Client: My target is a GGDEF domain-containing protein from Vibrio. The site mixes greasy side chains, charged groups and strand backbone, so a binder has to cover the grease without leaving polar groups stranded. How do I meet both demands?

The target is: MNDSYGHVYGDSILKQMADLLSKQFRDIDILARMGGEEFIILLKATNLPLAFKIIERCREIIEKHSFNLSDETVNLTISAGLAQFSKEYKTLDEWIHAADCKLYESKRCGRNIVSM

My starting minibinder is: SDDDEALEAFKRLALLALQNGALNELGKAIPTLAKNAKQMKRLIYALLQVIAEHDPSEFDGSSLVRVHARLQLTPRQRRRFRRAHRRHRRRR

The two are predicted to dock like this:
Amino acid sequence: MNDSYGHVYGDSILKQMADLLSKQFRDIDILARMGGEEFIILLKATNLPLAFKIIERCREIIEKHSFNLSDETVNLTISAGLAQFSKEYKTLDEWIHAADCKLYESKRCGRNIVSM
Amino acid sequence: SDDDEALEAFKRLALLALQNGALNELGKAIPTLAKNAKQMKRLIYALLQVIAEHDPSEFDGSSLVRVHARLQLTPRQRRRFRRAHRRHRRRR
């Protein structure tokens, strides 16, 4: 149950994380929680090398940040998977799945990693 | 059903947001509009689907990112916060 450790506490941490991350994105970008401990980000007009640089910076900021949980501080890491849009994707789900596969790779390879 | 009607109403709002350059604002509102985590996922997927159907050029040159967050607790914190919270299971 480590990843679902207390939904009330988790919601507070994830809100702090979202607030911290929103400073890294433009008004044209979309950051949205998908539920649980998962998020999806659309980086508009941002190719894969640049997206990697942005998300790697986010990973570093999160890793170094002290989050508030009750009267203590705790640490958090993120794992991420990236996929460039391609007109060869026949559906939106194929594009999301491509990013999911990279996220899975990040988790399998030790977490706290950004994969592209 | 009420959930299906809410989803269709959201899709209309998403189309208006697309037409008016307000997609970022709508995306930020999803946690407030959604009743639960499952609906959050449905709403963001609906938003992206509206873009795909009505102006897929919005995706040109773009990157999609999936993120998972993991809390790093010390052993003492794991014991403390495990005892302070009644387990409620929503797995995977």

Consultant: The design threads a strand between target strands, with helices packing on either side. Every contact and outcome I describe comes from computed structures assessed at the interface, not from measurement. We compare each variant with the parent, the best design so far.

Client: What happens with E58Q, S62A and R66M in the binder?

Consultant: They give a predicted gain, and this variant becomes the parent. In the loop before the strand, Q58 trades a salt bridge with target K44 for a hydrogen bond, and A62 packs against target W95. On the strand, M66 gives up salt bridges to target E38 and D100 but still touches M34, I40, A99 and L103. Methionine plausibly suits those largely nonpolar neighbours, though the credit is shared.

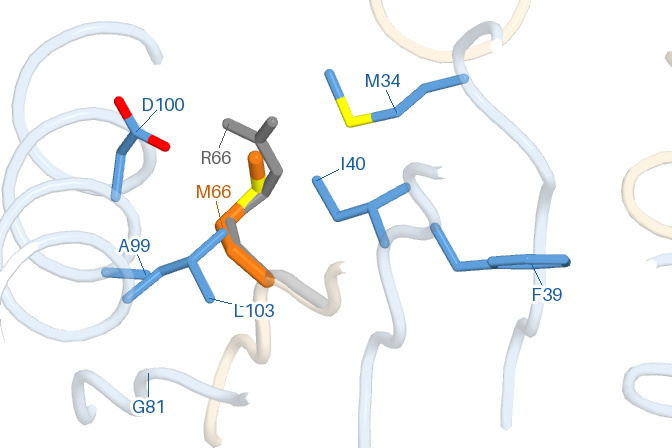
R66M beside target M34, I40, D100 and L103, with the old side chain gray, the new one orange and target residues blue. Here and below, any dashes link polar atoms that lie close in one sampled model; the text goes by what most predictions agree on, which may be fewer bonds.

Client: And F59L, L71A and F81L?

Consultant: That is a poorer predicted binder. Loop residue 59 loses target L92, strand residue 71 loses I13, and residue 81, in the last helix, leaves L69, S70 and E72 while gaining Y5. The smaller side chains probably cover the target less well.

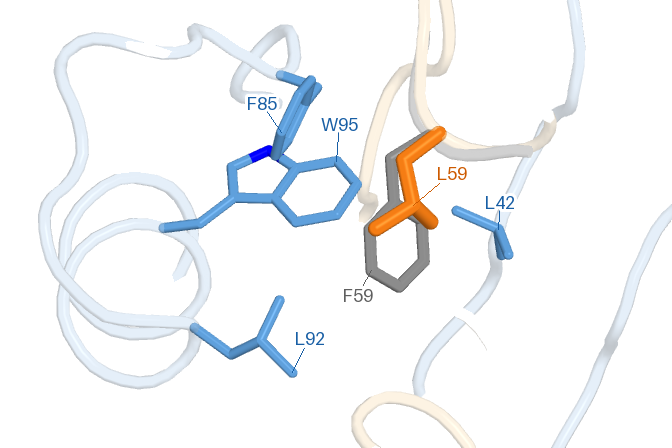
F59L with target L42, F85, L92 and W95.

Client: What about I44Y, F59Y and R82F?

Consultant: They are predicted to diminish binding. In the third helix, Y44 gains hydrogen bonds to the target backbone but leaves M34. Y59 keeps phenylalanine's partners, while F82, in the last helix, cannot make arginine's hydrogen bond to target Y5. The contacts single out no cause.

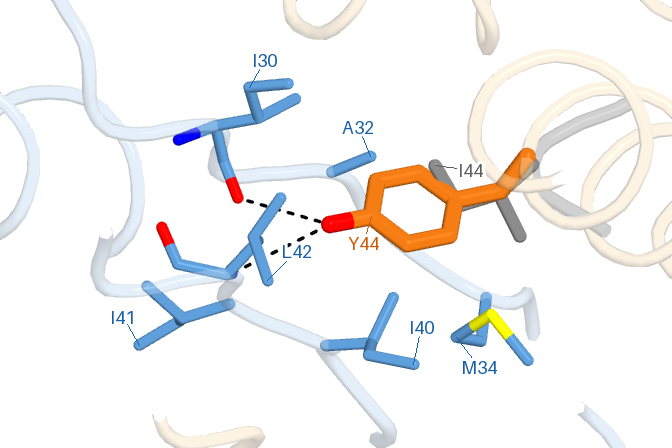
I44Y near target I30, A32, I40 and L42.

Client: How do Y45R, F59W and R76N fare?

Consultant: The predicted loss is large. The pose shifts, and of the target's L42, F85, L92 and W95, W59 retains only F85, perhaps because it is too bulky. Helical R45 leaves target M34 and I96 for L92, and N76 drops the last helix's arginine 76 salt bridge to target E72.

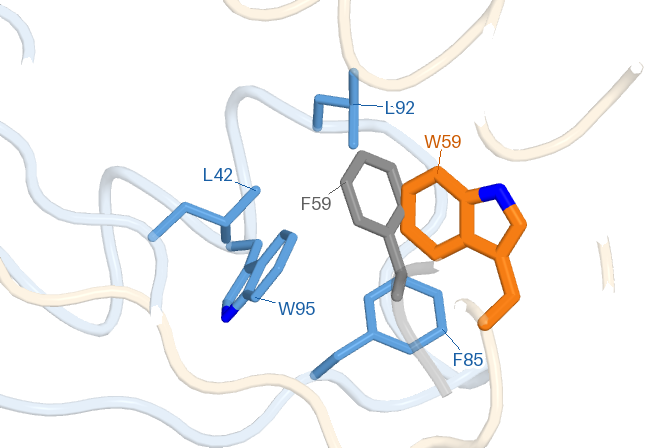
F59W with target L42, F85, L92 and W95.

Client: Suppose I make L48I, I51R and G61E.

Consultant: You get a much poorer predicted binder with a shifted pose. In the third helix, I48 adds target L42, but R51 brings positive charge near target K44, where repulsion is likely. Loop residue 61 exchanges its backbone bond with target T46 for contacts with F85 and K87.

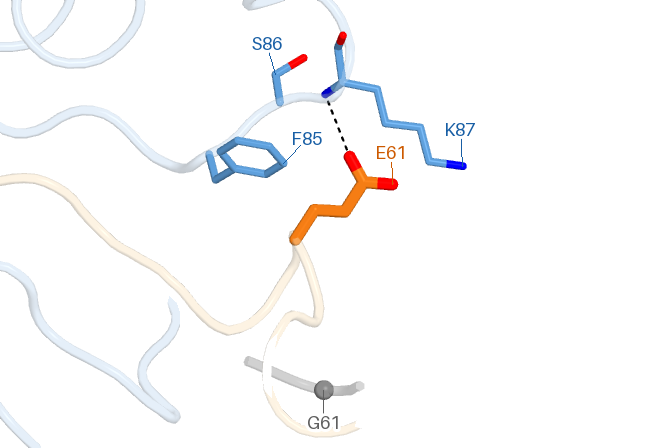
G61E near target F85 and K87, with the old binder laid onto the new pose.

Client: What do P31I, I44N and F81V do?

Consultant: They are predicted to diminish binding sharply. Residue 31, in the second helix, hardly met the target anyway, and N44 loses target I40. V81 gives up the ring's packing on target Y9, L69, S70 and E72, presumably because valine is too short.

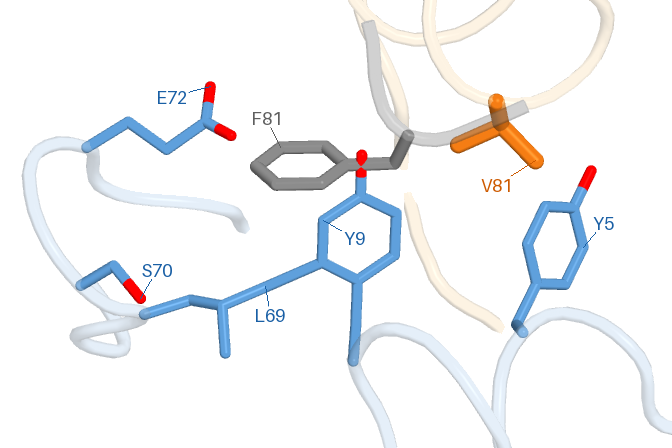
F81V with target Y9, L69, S70 and E72.

Client: And V67E, R78Y and R92H?

Consultant: Predicted binding is essentially unchanged, so the parent stays. On the strand, E67 keeps valine's backbone bond to target F39 and its packing on F39 and I78, which may explain why the charge is tolerated. Residue 78 only grazes the target, and terminal residue 92 has no lasting contact either way.

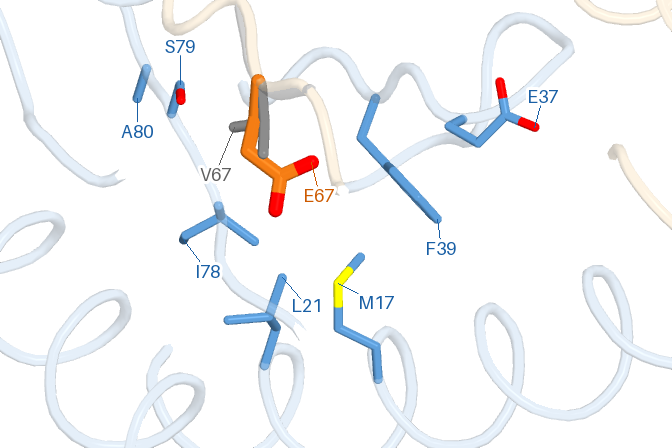
V67E beside target F39 and I78.

Client: What comes of L64W, F81Y and R82L?

Consultant: A large predicted loss, with a shifted pose. Strand residue 64 loses target I40 and I96, and its backbone bond moves from A83 to F85, suggesting that tryptophan does not fit leucine's place. Y81 moves to target H7 and V8, and L82 touches Y5 without hydrogen bonding.

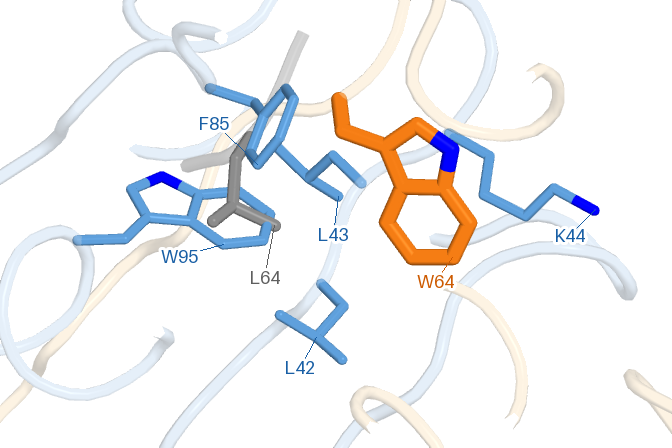
L64W near target L42, K44, F85 and W95, with the old binder laid onto the new pose.

Client: How about F59L, A62F and R92K?

Consultant: This is a far poorer predicted binder. F62 reaches target L42, K44 and W95, while L59 holds only F85. Leucine kept L42 and W95 when residue 62 was alanine, so the new ring may crowd it out. Residue 92 remains away from the interface.

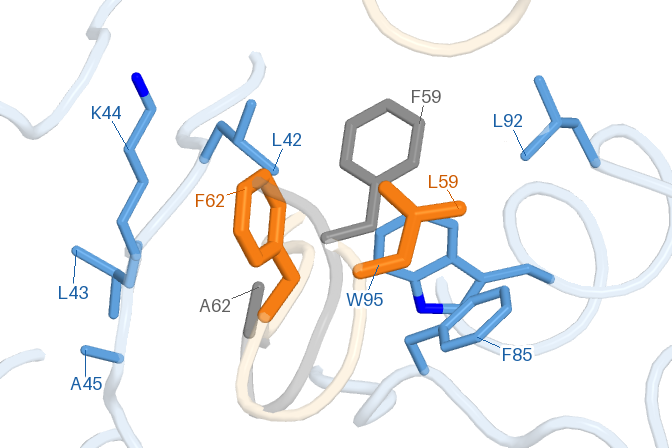
A62F and F59L around target L42, K44, F85 and W95.

Client: And A62W, V65L and R80I?

Consultant: The result is a predicted loss. W62 adds target L42 and K44, and on the strand L65 keeps valine's partners, target I41, L43, I55 and L82. In the last helix, I80 forfeits salt bridges to target D71 and E72 and a hydrogen bond to S70. That acidic loop probably prefers a positive partner.

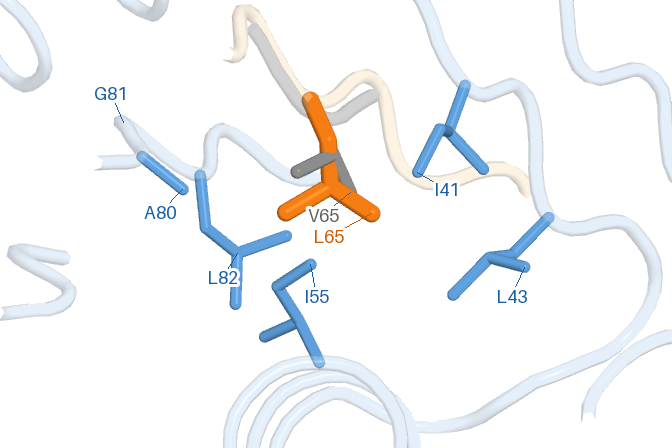
V65L among target I41, L43, I55 and L82.

Client: What follows from I30Q, M40L and A62K?

Consultant: Predicted binding diminishes greatly, and the pose shifts. In the binder's helices, Q30 gains a hydrogen bond to target R33's backbone, while L40 loses M34 and G35. K62 leaves target F85 and W95 for Q84, so the loop appears to be unseated.

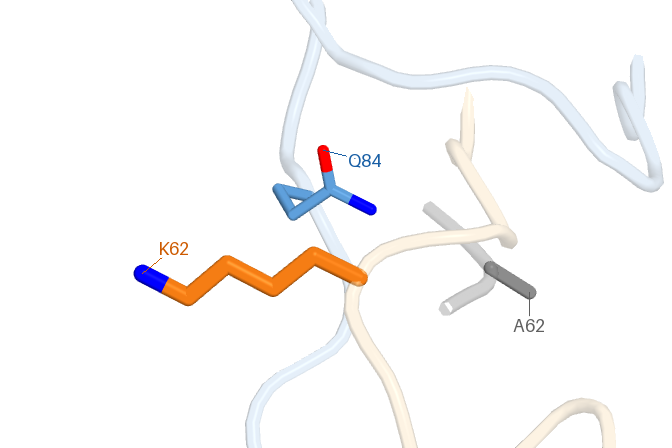
A62K beside target Q84, with the old binder laid onto the new pose.

Client: What about A62S, L71I and R82H?

Consultant: They bring a large predicted loss. In a shifted pose, S62 leaves target F85 and W95 for Q84, I71 leaves I13 for L14, M17 and F39, and H82 swaps Y5 for E37. Serine 62 bonded to F85 in the starting design, so it cannot explain the shift alone.

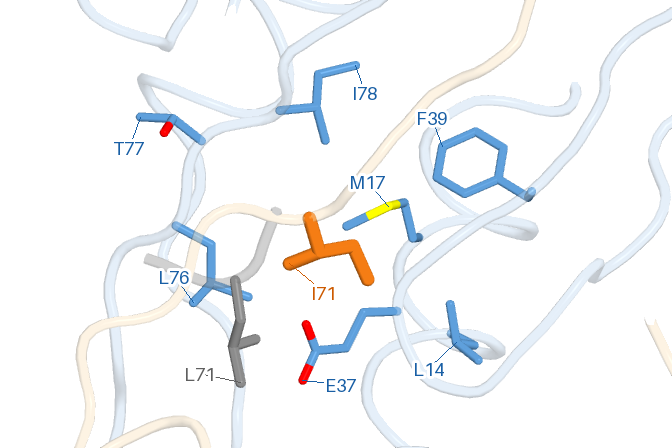
L71I near target L14, M17, F39 and L76, with the old binder laid onto the new pose.

Client: And A62F, L73Y and R82K?

Consultant: That makes a much poorer predicted binder. F62 presses against target K44, which binder Q58 no longer contacts, again suggesting crowding. In the loop after the strand, Y73 keeps target V74, while K82 loses the hydrogen bond to target Y5.

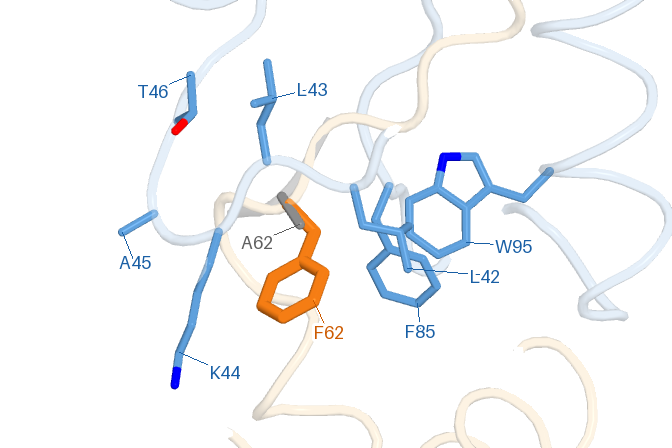
A62F with target K44, F85 and W95.

Client: How do F59Y, G61N and R91N turn out?

Consultant: They are predicted to diminish binding strongly. The pose shifts, Y59 loses its whole hydrophobic patch, and N61 loses the backbone bond to target T46. Residue 91 has no steady contact either way. Tyrosine 59 stayed seated earlier, so I suspect the loop needs glycine's flexibility at 61.

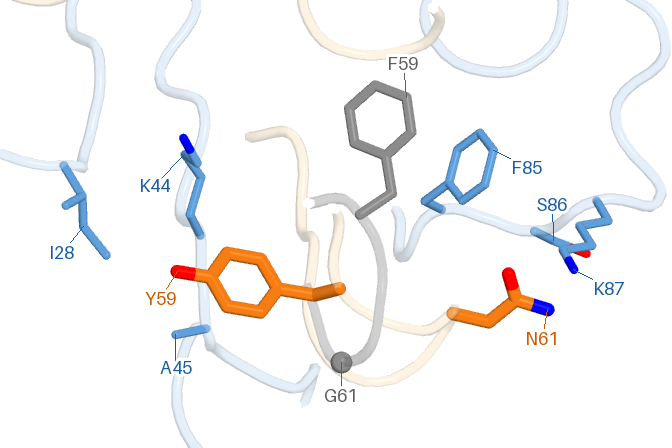
F59Y and G61N near target K44, F85 and K87, with the old binder laid onto the new pose.

Client: What of K41M, A62G and L73G?

Consultant: The predicted loss is large, and the binder adopts a different pose. Helical residue 41 moves from target M34 to I40, G62 loses contact, and G73 trades packing on V74 for a backbone hydrogen bond to Y9. The added glycines may loosen both ends of the strand.

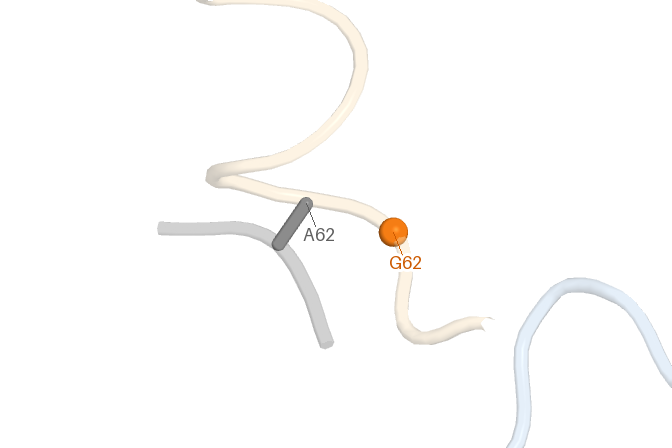
A62G, with the old binder laid onto the new pose and no target residue near enough to draw.

Client: And L23Y, G27M and V65T?

Consultant: You have a far poorer predicted binder. In the second helix, Y23 trades target I30 for a hydrogen bond to K44, and M27 packs on I30. The pose shifts, and T65's backbone pairs with target L43 instead of I41. A hydroxyl may suit valine's greasy pocket badly.

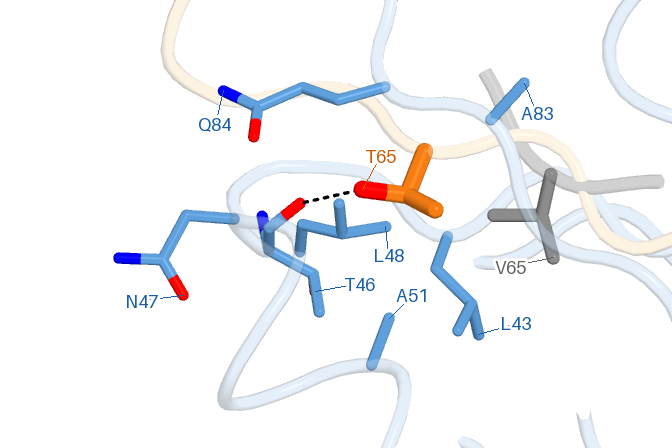
V65T near target L43, T46 and A51, with the old binder laid onto the new pose.

Client: What happens with F59V, M66R and Q72S?

Consultant: A large predicted loss, although R66 restores the salt bridges to target E38 and D100. V59 retains only target W95, and S72, just past the strand, loses L76 and T77. The salt bridges apparently cannot make up for the lost packing.

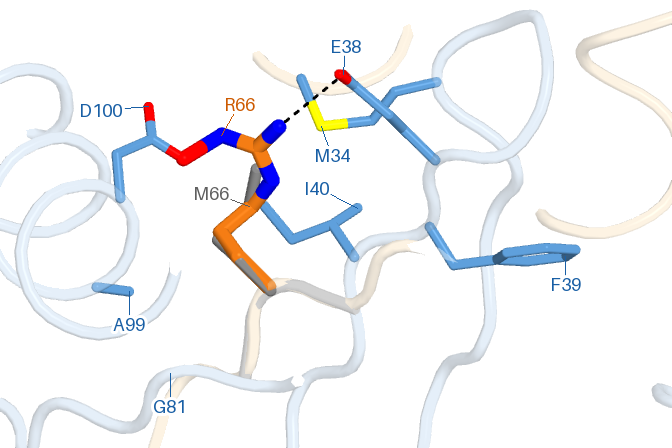
M66R with target M34, E38, I40 and D100.

Client: And I44A, R70E and L71M?

Consultant: They are predicted to boost binding, and this variant becomes the parent. On the strand, E70 replaces a like-charge encounter with target R111 by a salt bridge, and M71 adds Y5 to I13 and L76. A44 only brushes its old partners, while binder L48 gains target I40 and L42. The charge match is an appealing explanation, but no variant isolates it.

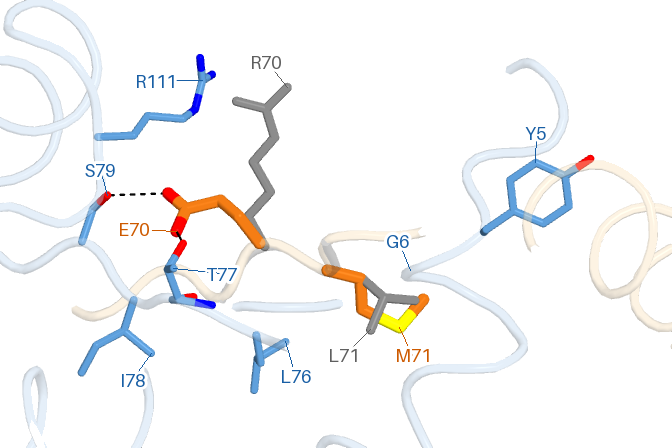
R70E and L71M with target Y5, L76 and R111.

Client: Which design is best overall?

Consultant: That one, a far better predicted binder than the start, with a confidently modelled interface. It carries I44A, E58Q, S62A, R66M, R70E and L71M.

Its sequence is: SDDDEALEAFKRLALLALQNGALNELGKAIPTLAKNAKQMKRLAYALLQVIAEHDPSQFDGASLVMVHAEMQLTPRQRRRFRRAHRRHRRRR

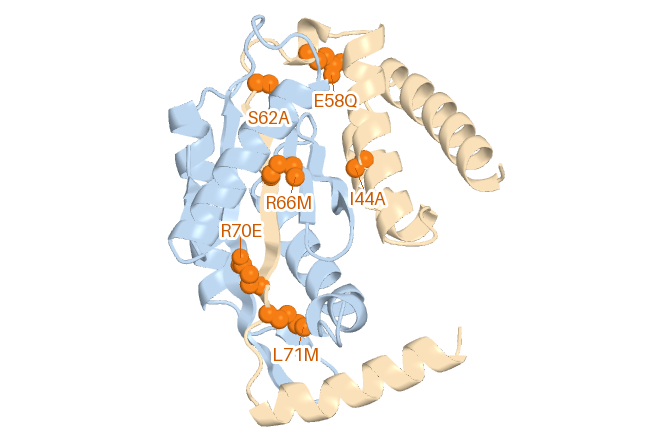
The final complex, with the target pale blue, the binder pale orange and side chains that differ from the start as orange spheres.

Client: So what does this target want?

Consultant: The predictions favor a binder strand, residues 63 to 71, whose backbone pairs with the target on both sides. They favor moderately sized nonpolar side chains at 64, 65, 66 and 71, and an acid at 70 facing target R111. The preceding loop does best with phenylalanine at 59, against target L42, F85, L92 and W95, followed by glycine at 61 and alanine at 62. In the last helix, arginines at 76 and 80 suit the target's acidic loop, and phenylalanine at 81 covers Y9 and L69.

Because the substitutions come in groups, these preferences are inferences. The predictions argue against shrinking either phenylalanine, adding bulk at 62 or 64, making 65 polar, or placing positive charge beside target K44 or R111.